A tryptophan on a short helix is the most distinctive residue of this site, flanked by a lysine and an arginine, with another helix and a β-strand nearby. The target is a large polyvalent protein associated domain-containing protein from Eubacteriales, possibly just one domain of it, and the binder is a nanobody.

Target sequence: MSDIEEILAALTPKWFDRATVYTGSEGEFRYRFRREKETVSAAVYTRLCYEKAEDVEEREFPRDEQGVESLRQWVAERYQSFLSSNKG

Starting nanobody: QVQLQESGGGLVQAGGSLRLSCAASGTISGIDYTGWYRQAPGKERELVAGIFKDGETYYADSVKSRFTISRDNAKNTVYLQMNSLKPEDTAVYYCAAFLFDGGLRAYWGQGTQVTVSS

In silico complex, binder last:
Amino acid sequence: MSDIEEILAALTPKWFDRATVYTGSEGEFRYRFRREKETVSAAVYTRLCYEKAEDVEEREFPRDEQGVESLRQWVAERYQSFLSSNKG
Amino acid sequence: QVQLQESGGGLVQAGGSLRLSCAASGTISGIDYTGWYRQAPGKERELVAGIFKDGETYYADSVKSRFTISRDNAKNTVYLQMNSLKPEDTAVYYCAAFLFDGGLRAYWGQGTQVTVSS
């Protein structure tokens, strides 16, 4: 099974009560979730770390069940777009 | 690295109870979060309940007050007590263990069927 799909299914607002930042990757597709004040930001990128990557796409979502669902959908869509762009 | 074995599923009448178990083995010292998930035919997998390493819990609204997640550290086992079962609870139930350090990783069990008849 794809780890990113499983991670997204597992993610809930409660994760952000435990840690400020979560990072992960699926091959060259990299992602980072960060707790802000009232929101969670999700970033996706393909090389280097978040701080140095030049292709970061980032969006904020409300820190609640509906916002995390929107985050899941957005990151999944970005992952599918990445796969389509990197198929031979 | 982490193996999960679910048990306790089966057929039960509406209003009844079941207790699911998720026994973990392997390199288990790094597990930060264990969750119970379910997937009904034609639907996406959804989180039902979770328990963090420090014991804090989470419940989906649809099961709150009816389901209880707990952990026995001596047995490396996480339980889901399911009371007042409804036909809508019919699904394959999966246990998952998540490690946070060094990048997110997930390990899943094979699933156990729960069928609630009316």

All structures and outcomes here are computed, not measured, with each effect coming from a comparison of predicted interfaces. Residues are numbered sequentially along each chain, without an antibody numbering scheme. Every edit is made to the nanobody, and the starting design is the current lead until a candidate displaces it.

What happens when glutamate 56 is changed to arginine?

Result: Predicted affinity decreases sharply. In the current lead, this CDR2 glutamate forms salt bridges with the target's Lys14 and Arg18, although it also lies near the target's Asp17. The candidate has no reliable pose, but the likely cause is that a positive charge now faces a positive patch.

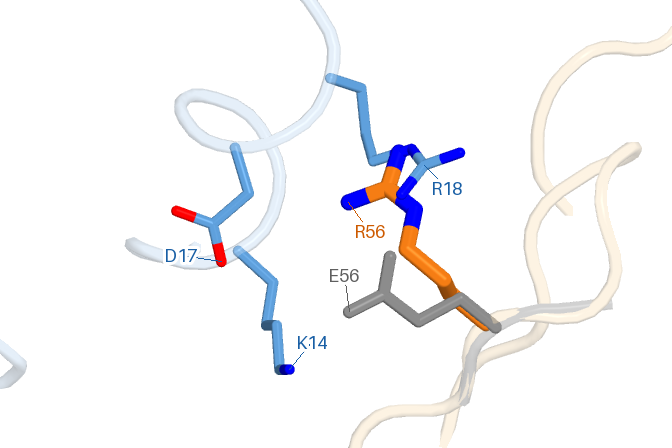
Glutamate 56 to arginine, overlaid on the earlier pose, with the old side chain gray, the new one orange and target Lys14, Asp17 and Arg18 blue. Only one of the repeated predictions is pictured each time, with dashes for its possible hydrogen bonds; the discussion ignores those that don't recur across predictions.

How does leucine 104 to phenylalanine fare?

Result: It is strongly disfavored by the calculation. Leu104, in CDR3, nestles against the target's Ile7, Trp15, Tyr22 and Thr23, and its backbone hydrogen bonds to that of Thr23. With phenylalanine the model cannot place the binder with confidence. The ring may be too bulky for this niche.

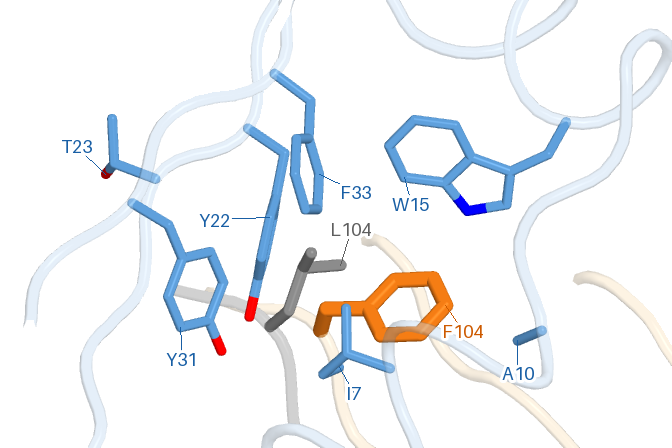
Leucine 104 to phenylalanine, among target Ile7, Trp15, Tyr22 and Thr23.

What follows from phenylalanine 52 to glutamine, aspartate 54 to glutamine and glycine 103 to threonine?

Result: This candidate is far less likely to bind, by the model. In CDR2, Phe52 lies against the target's Lys14, Trp15 and Arg18, and Asp54 pairs with Arg18. CDR3's Gly103 only grazes the target's Thr23. No dependable pose emerges. Giving up both a ring and a salt bridge is plausibly costly, but the edits cannot be separated.

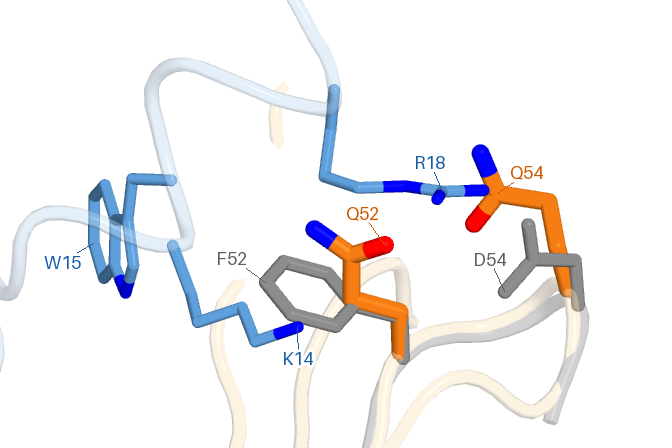
Phenylalanine 52 and aspartate 54 to glutamine, overlaid on the earlier pose beside target Lys14, Trp15 and Arg18.

What about tyrosine 33 to arginine with phenylalanine 100 to leucine?

Result: The pair is predicted to impair binding severely. CDR1's Tyr33 and CDR3's Phe100 both rest on the target's Trp15, and Phe100 also meets its Tyr22. The new pose is uncertain, though stripping aromatic partners from the tryptophan is a reasonable explanation.

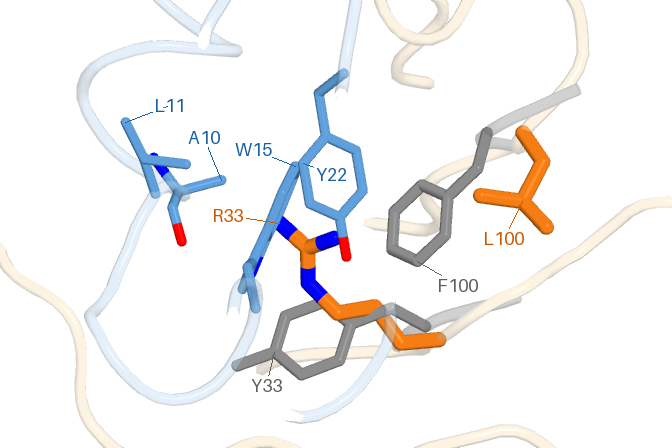
Tyrosine 33 to arginine and phenylalanine 100 to leucine, overlaid on the earlier pose near target Trp15 and Tyr22.

Where do threonine 57 to aspartate and leucine 104 to valine take the design?

Result: Predicted affinity is much lower. Thr57, in CDR2, only brushes the target's Lys14, whereas Leu104 is well embedded. Valine may be too short to fill that space, but with paired edits and no trustworthy pose, neither can yet be blamed.

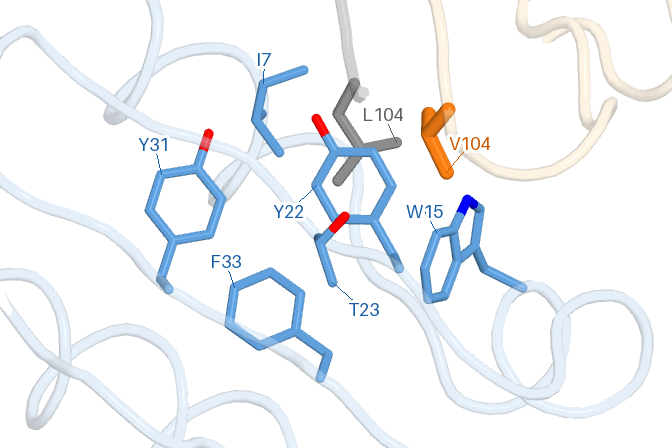
Leucine 104 to valine, with target Ile7, Trp15, Tyr22 and Thr23.

How does the model treat phenylalanine 100 to tyrosine together with leucine 104 to phenylalanine?

Result: The calculation heavily disfavors them. Both positions normally touch the target's Trp15 and Tyr22, and the candidate finds no convincing pose. Phenylalanine at 104 is already damaging alone, so little can be learned about the added hydroxyl at 100.

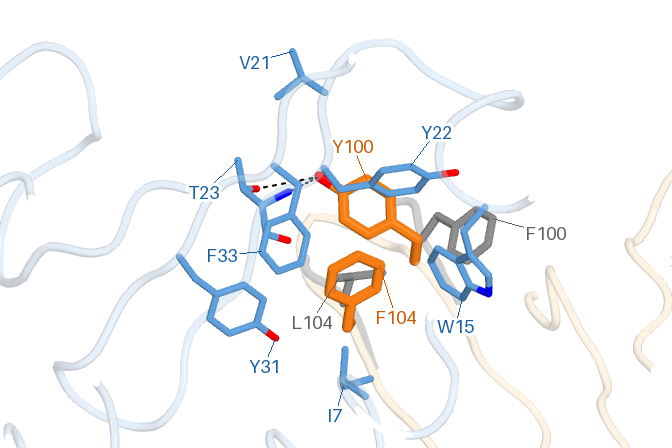
Phenylalanine 100 to tyrosine and leucine 104 to phenylalanine, near target Ile7, Trp15 and Tyr22.

What comes of tyrosine 33 to tryptophan, tyrosine 58 to phenylalanine and alanine 106 to valine?

Result: Predicted affinity decreases. Trp33 keeps the contact with the target's Trp15. In CDR2, Phe58 stays on the target's Lys14 but loses the tyrosine's packing on Thr12 and hydrogen bond to Glu65. In CDR3, Val106 presses on the target's Ile7 and Ala10, where alanine made only glancing contact.

The binder's Phe98 and Trp108 gain contacts along that same helix, while its Phe100 leaves the target's Trp15 and its Glu56 stops packing on Arg18. The gains apparently fail to offset the losses, and no single edit is isolated.

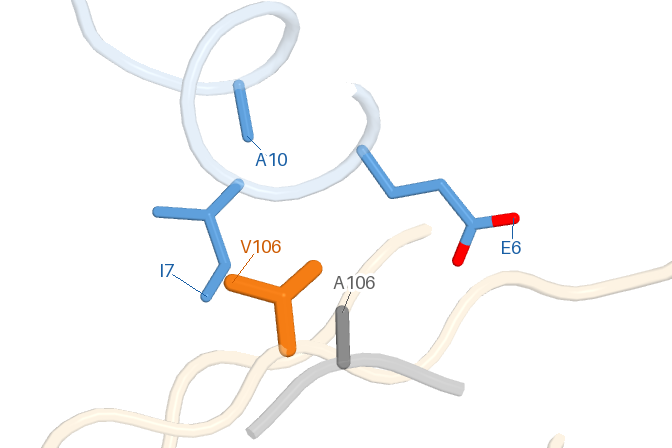
Alanine 106 to valine, beside target Glu6, Ile7 and Ala10.

What is the effect of glutamate 56 to tyrosine, phenylalanine 100 to glutamate and glycine 103 to tyrosine?

Result: Binding becomes much less likely, by the model, and no pose is credible. The edits remove the acid at 56 that pairs with the target's Lys14 and Arg18, put a charge where a ring meets its Trp15 and Tyr22, and add bulk near its Thr23. Any of these could contribute.

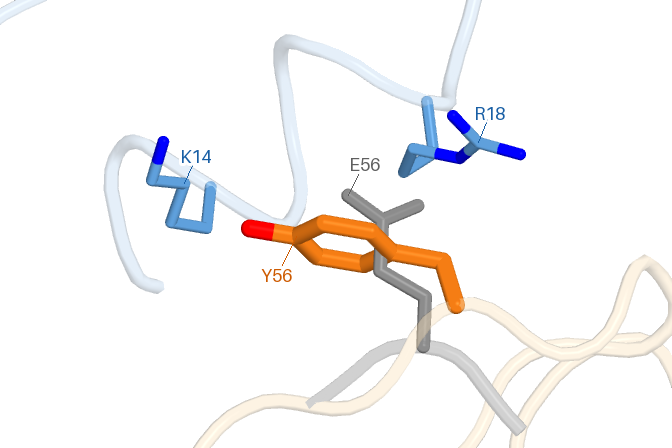
Glutamate 56 to tyrosine, with target Lys14 and Arg18.

How do phenylalanine 100 to leucine and arginine 105 to tyrosine compare with the current lead?

Result: Predicted affinity is lower. Leu100 still touches the target's Tyr22 but no longer reaches Trp15. At 105, in CDR3, tyrosine skims the target's Ile7 just as arginine does. The lost tryptophan contact is the more visible explanation, although the edits come together.

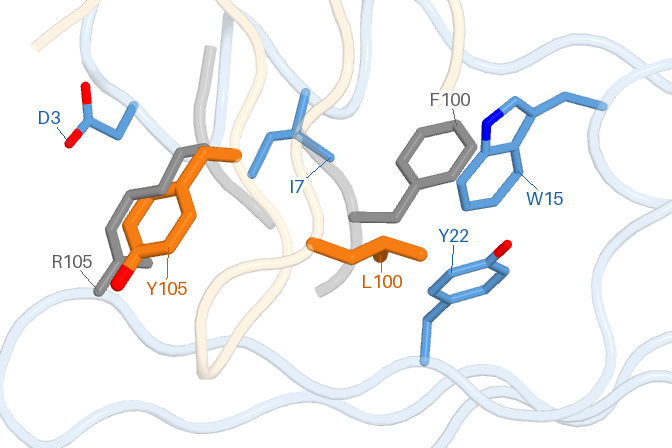
Phenylalanine 100 to leucine and arginine 105 to tyrosine, with target Ile7, Trp15 and Tyr22.

What if phenylalanine 52 to glutamine is paired with phenylalanine 100 to isoleucine?

Result: A large drop in affinity is predicted. Both original rings contact the target's Trp15, and without them the binder has no settled placement. This again suggests that the tryptophan needs broad nonpolar cover.

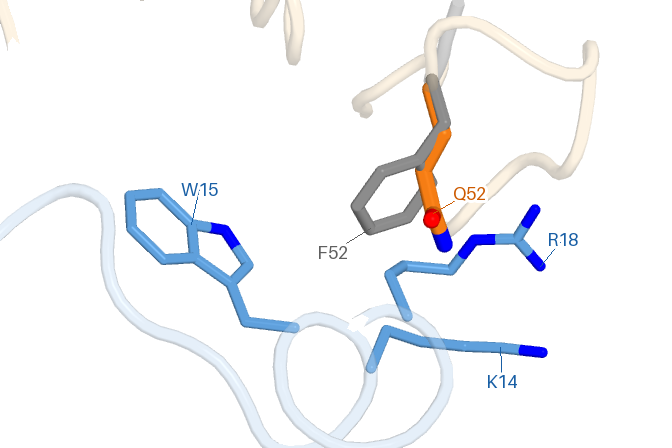
Phenylalanine 52 to glutamine, overlaid on the earlier pose next to target Lys14, Trp15 and Arg18.

What does leucine 104 to valine do alone?

Result: It is predicted to impair binding greatly, leaving no reliable pose, so this edit could by itself account for the outcome when paired with Asp57. With phenylalanine also disfavored, the space between the target's Ile7 and Tyr22 seems to require a closely matched size.

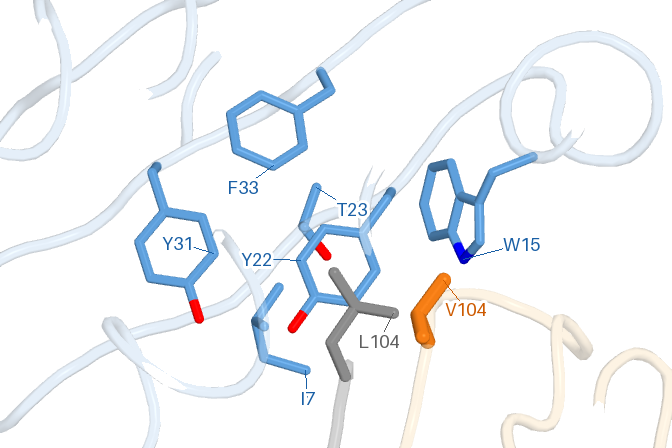
Leucine 104 to valine, amid target Ile7, Trp15, Tyr22 and Thr23.

And tyrosine 58 to glutamate?

Result: Predicted affinity increases, and this candidate becomes the current lead. Glu58 still packs on the target's Thr12 and Lys14, and trades the hydrogen bond with Glu65 for one with Thr12. The binder's Thr57 gains a backbone hydrogen bond to Lys14, and its Asp54 settles against Arg18. An acid probably suits this positive neighborhood, and it can accept a hydrogen bond that the phenylalanine tried earlier cannot.

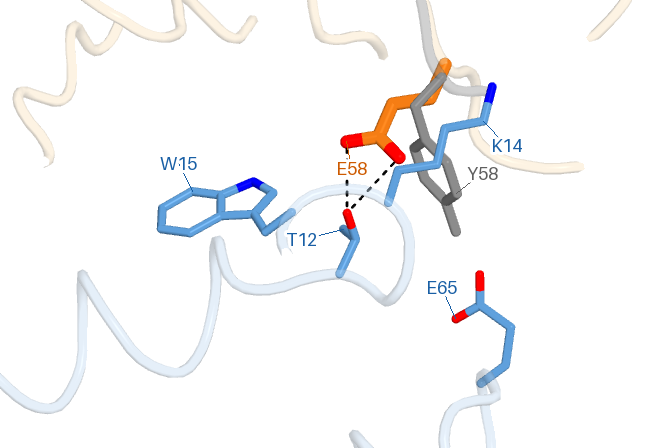
Tyrosine 58 to glutamate, with target Thr12, Lys14 and Glu65.

With Glu58 in place, what do phenylalanine 52 to tyrosine, glycine 103 to aspartate and leucine 104 to glutamate bring?

Result: The set is strongly disfavored by the calculation and gives no firm pose. Burying glutamate against the target's Ile7 and Tyr22 is a likely penalty. The effects of a hydroxyl at 52, near the target's Trp15, and an acid at 103, near its Thr23, remain unresolved.

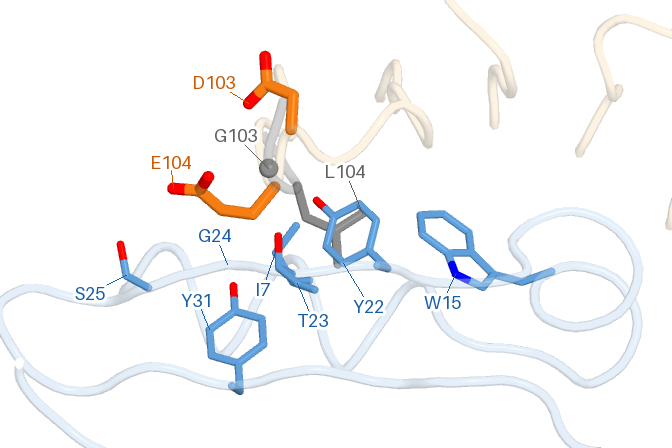
Glycine 103 to aspartate and leucine 104 to glutamate, near target Ile7, Tyr22, Thr23 and Ser25.

How does phenylalanine 100 to tryptophan fare alongside leucine 104 to isoleucine?

Result: The pair is predicted to improve binding, and both edits join Glu58 in the current lead. Trp100 keeps the target's Trp15 and Tyr22 and extends to Arg18. Ile104 retains Ile7, Tyr22 and the backbone bond to Thr23, though it no longer packs on that threonine. The binder's Arg45 gains a salt bridge with the target's Glu6, while its Asp54 loses packing on Arg18. The larger ring plausibly adds coverage while isoleucine preserves leucine's volume, but credit belongs to the pair.

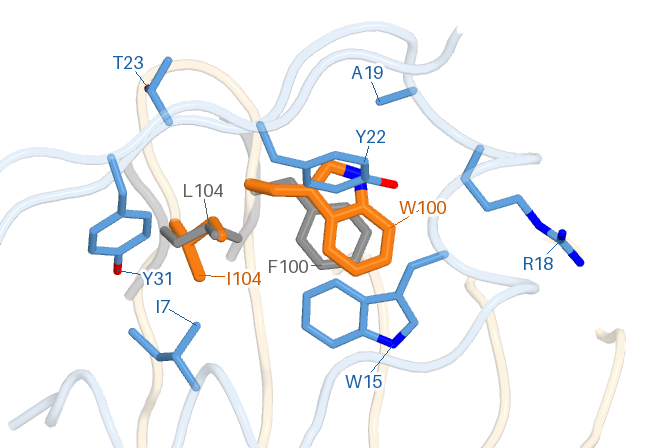
Phenylalanine 100 to tryptophan and leucine 104 to isoleucine, with target Ile7, Trp15, Arg18 and Tyr22.

What results from phenylalanine 98 to tyrosine and isoleucine 104 to tyrosine?

Result: Predicted affinity falls steeply. CDR3's Phe98 sits on the target's Ala10 and Trp15, a nonpolar surface that may not welcome a hydroxyl. Tyrosine at 104 puts a ring where phenylalanine is already disfavored. Without a dependable pose, either edit could be responsible.

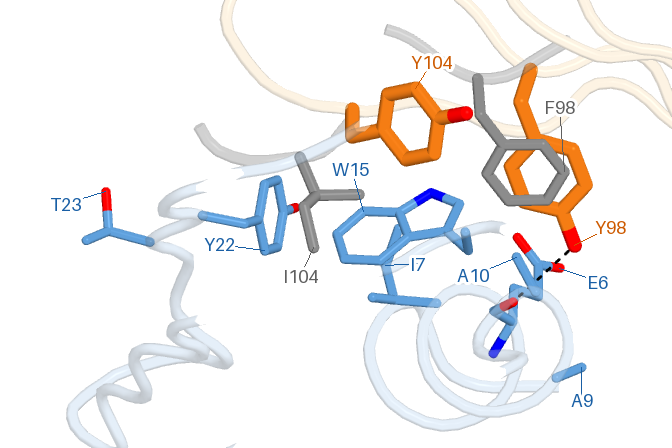
Phenylalanine 98 and isoleucine 104 to tyrosine, near target Ile7, Ala10, Trp15 and Tyr22.

What do glutamate 56 to aspartate, leucine 99 to serine and glycine 103 to aspartate do together?

Result: Predicted affinity is higher, and all three edits are kept. Asp56 loses glutamate's packing but maintains the salt bridges with the target's Lys14 and Arg18. Position 99, in CDR3, has no consistent target contact before or after. Asp103 hydrogen bonds to the target's Thr23 and Ser25 and packs on Thr23 and Gly24, which glycine could scarcely do. That new grip is an attractive explanation, though not an isolated one, and it suggests Asp103 was not the problem in its earlier combination.

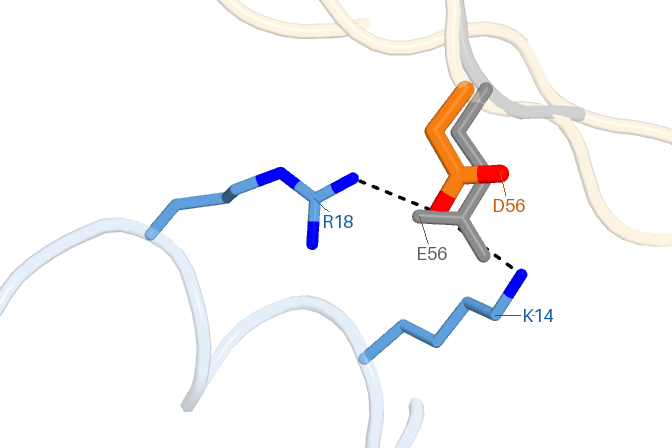
Glutamate 56 to aspartate, facing target Lys14 and Arg18.

This candidate is the best overall, with a confidently modelled interface and much higher predicted affinity than the start. It carries Asp56, Glu58, Ser99, Trp100, Asp103 and Ile104.

Final nanobody: QVQLQESGGGLVQAGGSLRLSCAASGTISGIDYTGWYRQAPGKERELVAGIFKDGDTEYADSVKSRFTISRDNAKNTVYLQMNSLKPEDTAVYYCAAFSWDGDIRAYWGQGTQVTVSS

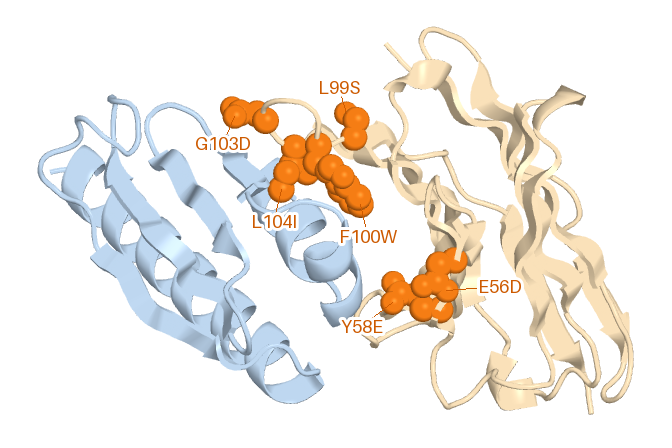
The whole final complex, target pale blue and binder pale orange, with side chains that differ from the start as orange spheres.

The predictions favor a binder that surrounds the target's Trp15 with aromatic rings, here Tyr33, Phe52, Phe98 and Trp100. They favor acids at binder positions 54 and 56 for the target's Lys14 and Arg18, and another at 58 beside its Thr12. Along the target's strand, they favor leucine or isoleucine at 104, with a backbone bond to Thr23, and the best design adds aspartate at 103 to reach the hydroxyls of Thr23 and Ser25. The framework's Tyr37 and Trp108 complete the interface at the target's Ala10 and Glu6.

The clearest things to avoid, by the model, are arginine at 56 and valine or phenylalanine at 104. Evidence from combined edits also argues against charge or tyrosine at 104, and against removing the rings around the target's tryptophan.